# Design review: a minibinder for ribonuclease P protein

The surface covered by the binder ran across a β-sheet and neighbouring helices and loops of the ribonuclease P protein component from an unclassified Acidobacteriota bacterium. Arginines and lysines surrounded a patch of exposed aromatic side chains.

Target sequence: MGLPPSSAGNPLTPADSGARGRTFPREARLVQRGEFDAVYRTGKRRSSSHFTVFFRANELGQSRFGFSIKKALGGAVVRNRIRRRVREIVRCHRTEIPAGWDIVIHPKSSVTRTAFAALTADLLRLLKNV

Starting binder, 72 residues: QPFSRENKLAAKELLRPVYEADDEGQEVLVSESEEGRLTAMIKGDNVYFFFEDNDGEVTSDAMTVDELFALQ

Backbone model:
């Protein structure tokens, strides 16, 4: 029970992929509490050494991403840095991630001592592997 | 039954230090049996329960934090 296959919906056109692959627009973000609640209530999740991801199929033709950084990971400055680093992974690799999912990403404590490239590989493995 | 009152009472006690530390997203192992594993976490005003069976299928339940800690 992973994310749907990358080909489950429609293949992206070059124009759509290009636009979405270089930006992280507001419509690709989960921002409202009710949107997070809906993802958590479905109960679908996958874990790695560095992340737990929660996910729920949507009807939007694209994936949306939310981030939840637990307070145990550090103070506000540290947590905002973690959020920015994880968001950057998603922003740069958005076209490699299957469309059609609402996804909430929970970094684990190991993210503060793990190189960005290793975090990128680990997170993409969770998000691409169905 | 993974989302039983008994398991919710166990989750209440396991999540108490998590709640007191304001440690959202910290999962606790509530129950483990031949049928699967039940975990729980606090996020916002809710507690979420996740049951993963031996085939890897996950189901979930939720209640408010206030409801959990009022449970008798």

All complexes were modelled, and the binding outcomes were predicted from them rather than measured. Each mutant was built on and compared with the baseline, the best design up to that point.

## The sheet and the acidic loop

The first mutant was D22→N/F50→I. Binder D22, in an acidic loop, had formed a salt bridge with target K71, while F50, on strand 3, had rested against target G43, R45 and F54. It was predicted to bind worse and was dropped. No reliable pose emerged, and neither substitution could be singled out.

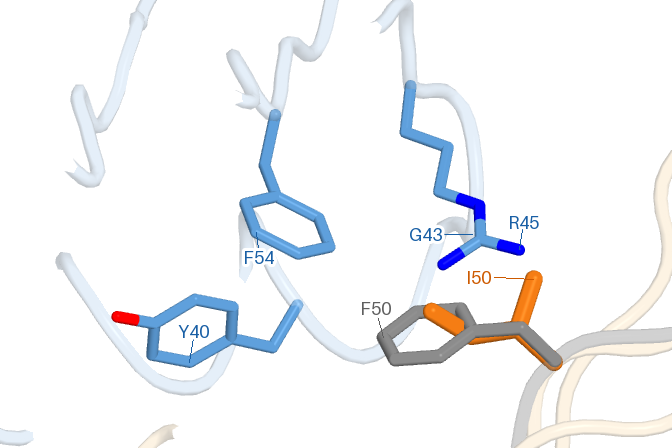
F50→I laid onto the earlier pose, with the old side chain gray, the new one orange, and target Y40, G43, R45 and F54 blue. Here and below, any dashes link polar atoms that lie close in one sampled model; the text counts only contacts that most of the models share.

In K43→V/Y48→N, the binder's lysine had touched target Y40 and hydrogen-bonded to S68; its tyrosine had hydrogen-bonded to target D37 and lain against D37, Y40 and R41. Predicted binding was worse, so the baseline stood. The complex could not be modelled with confidence, though losing the well-connected tyrosine was a plausible cost.

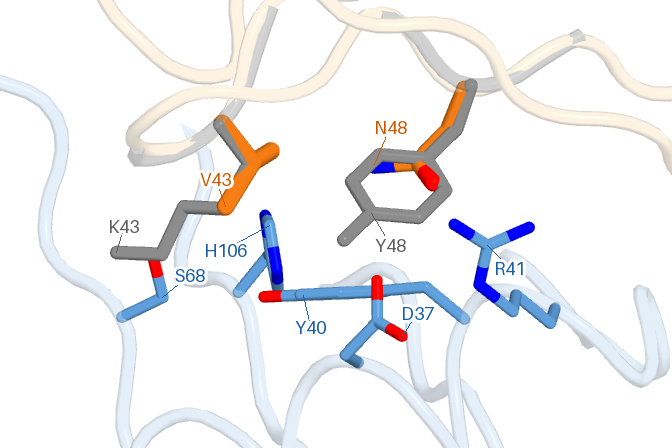
K43→V/Y48→N laid onto the earlier pose, near target D37, Y40, R41, S68 and H106.

Q26→D replaced a loop glutamine that had hydrogen-bonded to target K70. This mutant was predicted to bind better and became the baseline. D26 formed a salt bridge with the same lysine, and binder D22 and D23 gained contacts with target K71. Binder K43 lost its bond to target S68 and took over from binder M41 against target H106. Giving the lysine an oppositely charged partner probably drove the gain.

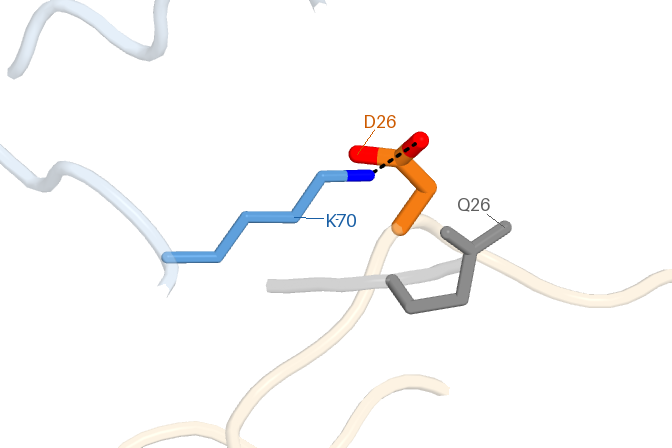
Q26→D beside target K70.

## Strand 4 and the periphery

D22→Q/V58→N changed an aspartate that had held target K71 through a salt bridge and a backbone hydrogen bond, and a strand 4 valine that had touched target G43. Predicted binding was about the same, and neither was kept. Q22 only grazed target K71, while N58 hydrogen-bonded to target R45, so losses and gains may have cancelled.

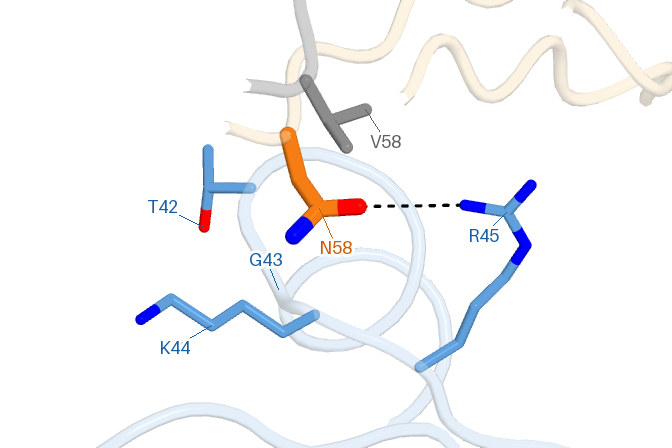
V58→N beside target T42, G43, K44 and R45.

A21→E/D61→Y altered positions in helix 1 and strand 4 that had made no steady contact with the target. The pair was predicted to bind better and was carried forward. Neither new residue made steady contact either, although binder D23 now leaned on target K70. The contacts did not clearly explain the improvement.

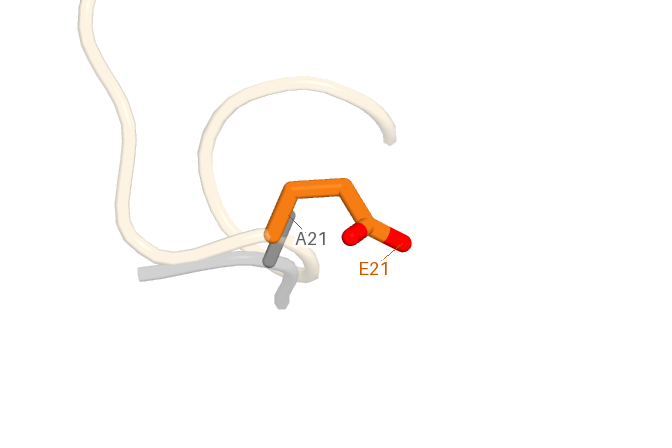
A21→E, with no target residue close enough to be drawn.

S60→P replaced a strand 4 serine that had touched target R41 and hydrogen-bonded to its backbone. The mutant was predicted to bind worse, and serine stayed. Proline still touched the arginine but lost the bond. It has neither a hydroxyl nor a backbone NH to donate and fits strands poorly, which likely accounted for the decline.

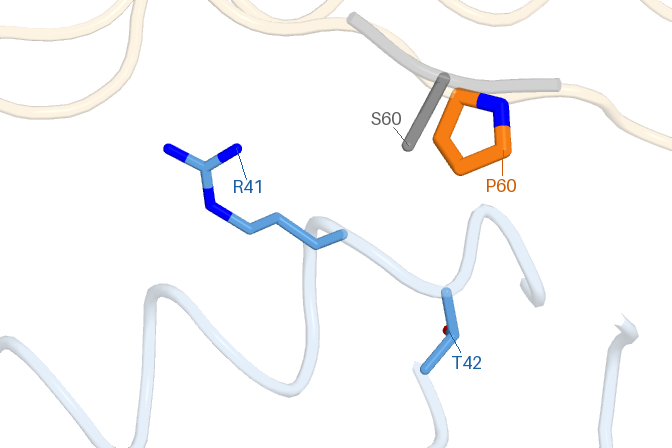
S60→P beside target R41 and T42.

## The aromatic patch and adjoining loop

Before E24→A/K43→M, binder E24 had hydrogen-bonded to target S68, and binder K43 had lain against target Y40 and H106. Predicted binding was far worse, and the pair was discarded. Without a dependable pose, the lost hydrogen bond could not be separated from a possible poor fit of methionine.

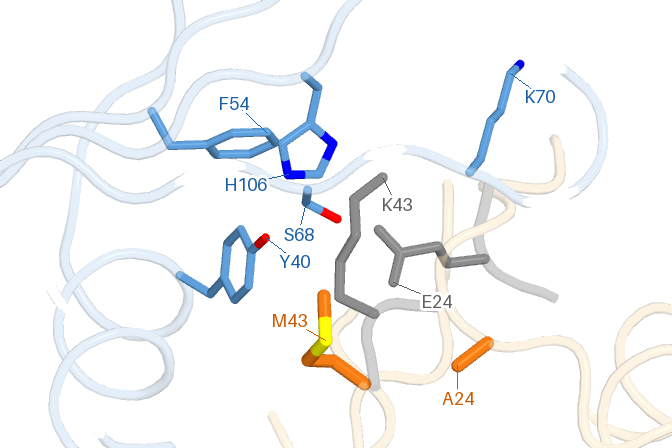
E24→A/K43→M with target Y40, F54, S68, K70 and H106.

Y48→P/F50→L replaced neighbouring aromatics on strand 3. The tyrosine had engaged target D37, Y40 and R41, and the phenylalanine target Y40, G43 and R45. This mutant was predicted to bind far worse and was not kept. Its placement was uncertain; proline may have distorted the strand, compounding the loss of the rings.

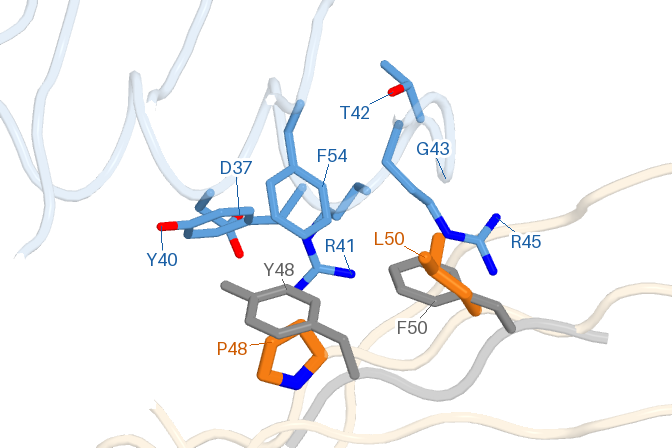
Y48→P/F50→L laid onto the earlier pose, near target D37, Y40, R41, G43, R45 and F54.

D22→G/K43→A shortened the binder residues that had paired with target K71 and rested on target Y40 and H106, respectively. Better predicted binding made this the new baseline. G22 lost the salt bridge but retained the backbone bond to target K71, and A43 still touched target Y40. Glycine may have eased the loop's turn, or removing lysine may have reduced repulsion from the basic target; neither substitution was tested alone.

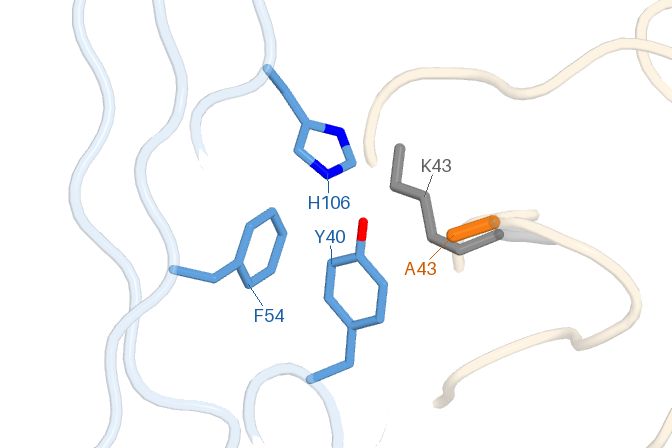
K43→A facing target Y40, F54 and H106.

## Strand 2 and the loops

In E24→Q/T39→Y, the glutamate had hydrogen-bonded to target S68, while the strand 2 threonine had only brushed target R45. The mutant was predicted to bind far worse and was set aside. Q24 kept the bond and reached target K70, and Y39 lay against target R45. Binder D23 lost contact with target K70, and binder S60 shifted its hydrogen bond from the backbone of target R41 to that of Y40. Either lost charge or added bulk could have been responsible.

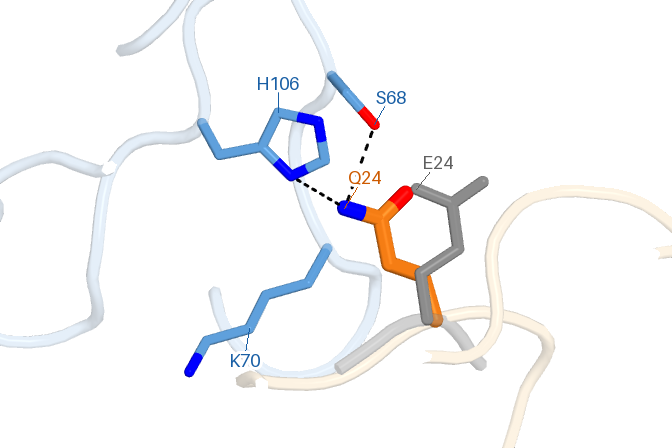
E24→Q near target S68, K70 and H106.

M41→N/D45→G replaced a methionine that had covered target Y40 and F54, and a loop aspartate that had formed a salt bridge with target R33. Far worse predicted binding left the baseline in place. No trustworthy pose was obtained, but a short polar amide probably suited the aromatic patch poorly, and the lost charge pair may also have mattered.

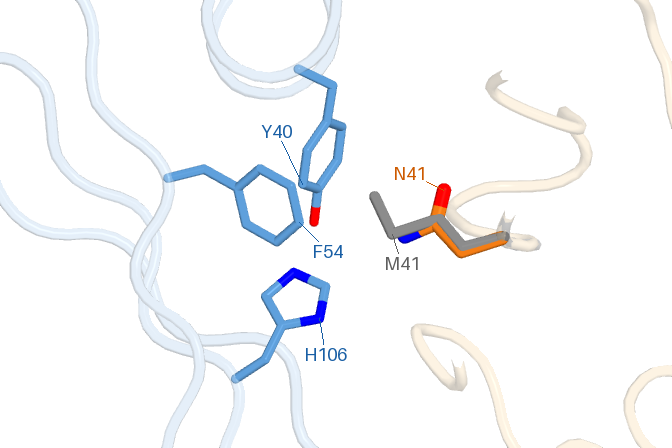
M41→N laid onto the earlier pose, facing target Y40, F54 and H106.

T39→Y was then made alone, at the threonine that had skimmed target R45. It was predicted to bind far worse and was rejected, showing that this substitution sufficed for a large loss. Tyrosine again lay against the arginine. Binder G25 gained a backbone bond to target H106, while binder E24 lost its bond to target S68, suggesting that the bulky ring disturbed the loop's seating.

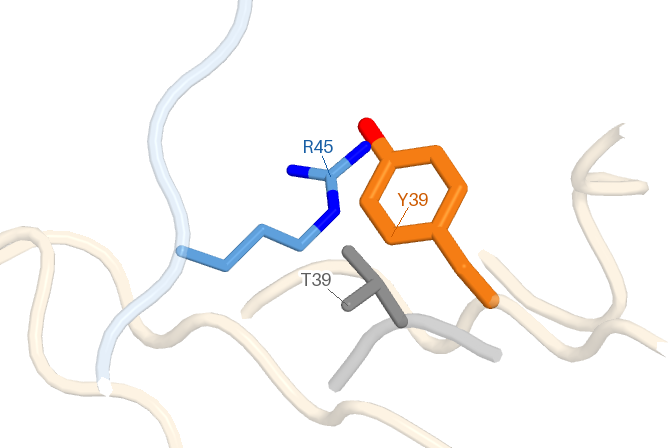
T39→Y beside target R45.

## The charged rim and the centre

D23→G/V58→L changed an aspartate that had touched target K70 and K71 and hydrogen-bonded to the backbone of K71 and A72, together with the valine over target G43. Predicted binding was worse, and neither was adopted. G23 scarcely reached target K71, and L58 sat against target K44 and R45. Binder G22 also lost its backbone bond and D26 its salt bridge, so D23 may have been organizing the loop.

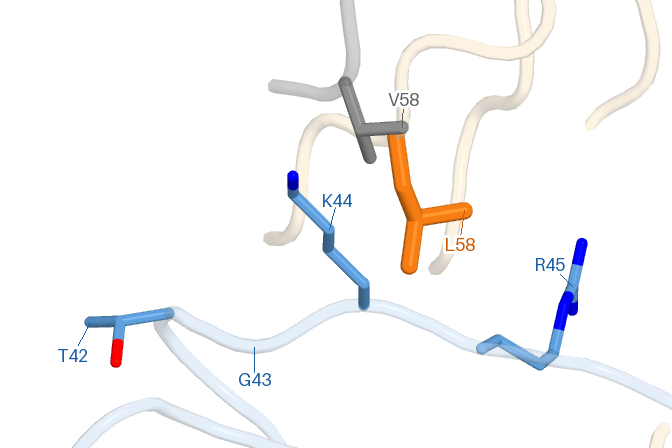
V58→L beside target T42, G43, K44 and R45.

In D26→Q/E34→P, the aspartate had paired with target K70, whereas the glutamate, in another loop position, had no steady target partner. The mutant was predicted to bind far worse and was dropped. Q26 hardly met the lysine, and contacts of binder G22 and D23 with target K71 were lost, as was that of binder F50 with target R45. This agreed with the earlier gain from Q26→D, though P34 could have contributed without steadily touching the target.

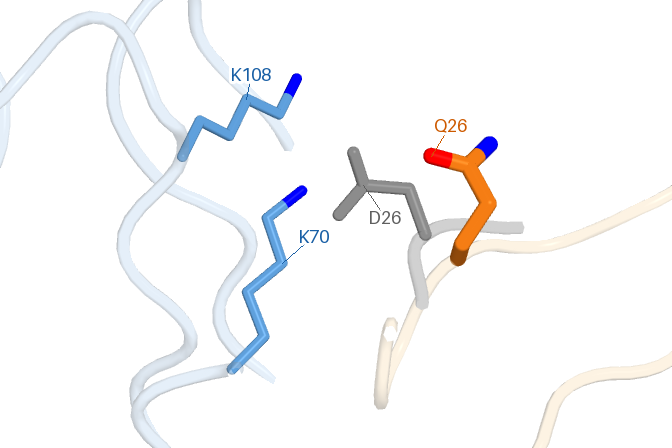
D26→Q near target K70 and K108.

E27→L/Y48→F replaced a glutamate salt-bridged to target R45 and the tyrosine that had bonded to target D37 and touched Y40. Binding was predicted to be far worse, so both original residues stayed. L27 made no steady contact, F48 retained only target Y40, and binder D45 lost its salt bridge to target R33. Removing polar partners from these charged target residues probably hurt, though each substitution's share was unresolved.

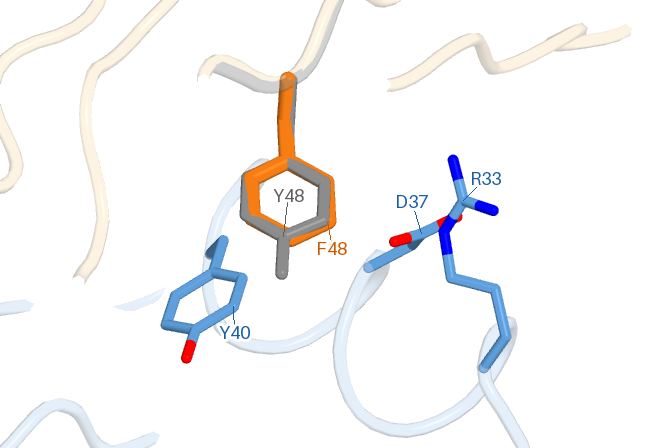
Y48→F with the old binder laid onto the new pose, near target R33, D37 and Y40.

M41→F exchanged the methionine lying on target Y40 and F54 for an aromatic residue. Predicted binding was far worse, and methionine was retained. Phenylalanine touched the same residues, and binder F50 gained contact with target Y40, so the contacts did not explain the loss. A rigid ring may have fitted less well than a flexible chain.

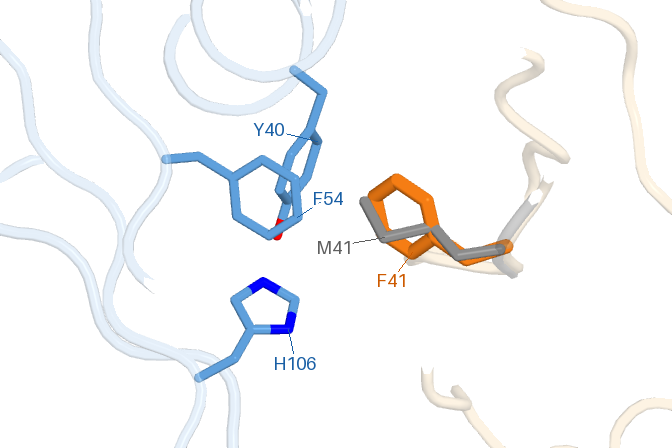
M41→F facing target Y40, F54 and H106.

## The whole interface

The best design carried A21→E/D22→G/Q26→D/K43→A/D61→Y. It was predicted to bind far better than the starting binder, with a confidently modelled interface.

Final sequence: QPFSRENKLAAKELLRPVYEEGDEGDEVLVSESEEGRLTAMIAGDNVYFFFEDNDGEVTSYAMTVDELFALQ

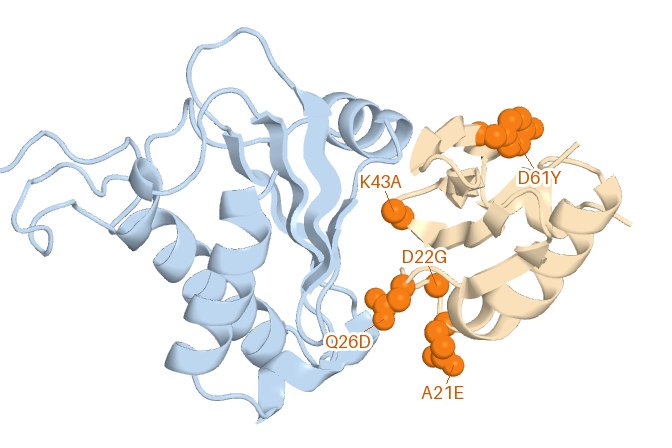
The final complex, with the target pale blue, the binder pale orange, and side chains that differ from the start as orange spheres.

The predictions favored acidic binder residues facing the target's basic rim. The clearest case was D26 opposite target K70. Paired substitutions also supported E27 opposite target R45, D45 opposite target R33, D23 against the backbone of target K71 and A72, and, less certainly, E24 near target S68. Binder position 22 could be glycine, binding through its backbone alone.

On the binder's sheet, they favored flexible, hydrophobic M41 over target Y40 and F54, with small A43 accommodated beside it, and S60 bonding to the backbone of target R41. Y48 against target D37 and Y40, and F50 against target G43, R45 and F54, appeared worth keeping, although neither was changed alone. The changes to avoid were bulky rings at binder positions 39 and 41, proline in the contacting strands, and loss of the acidic partners of target K70, R45 and R33.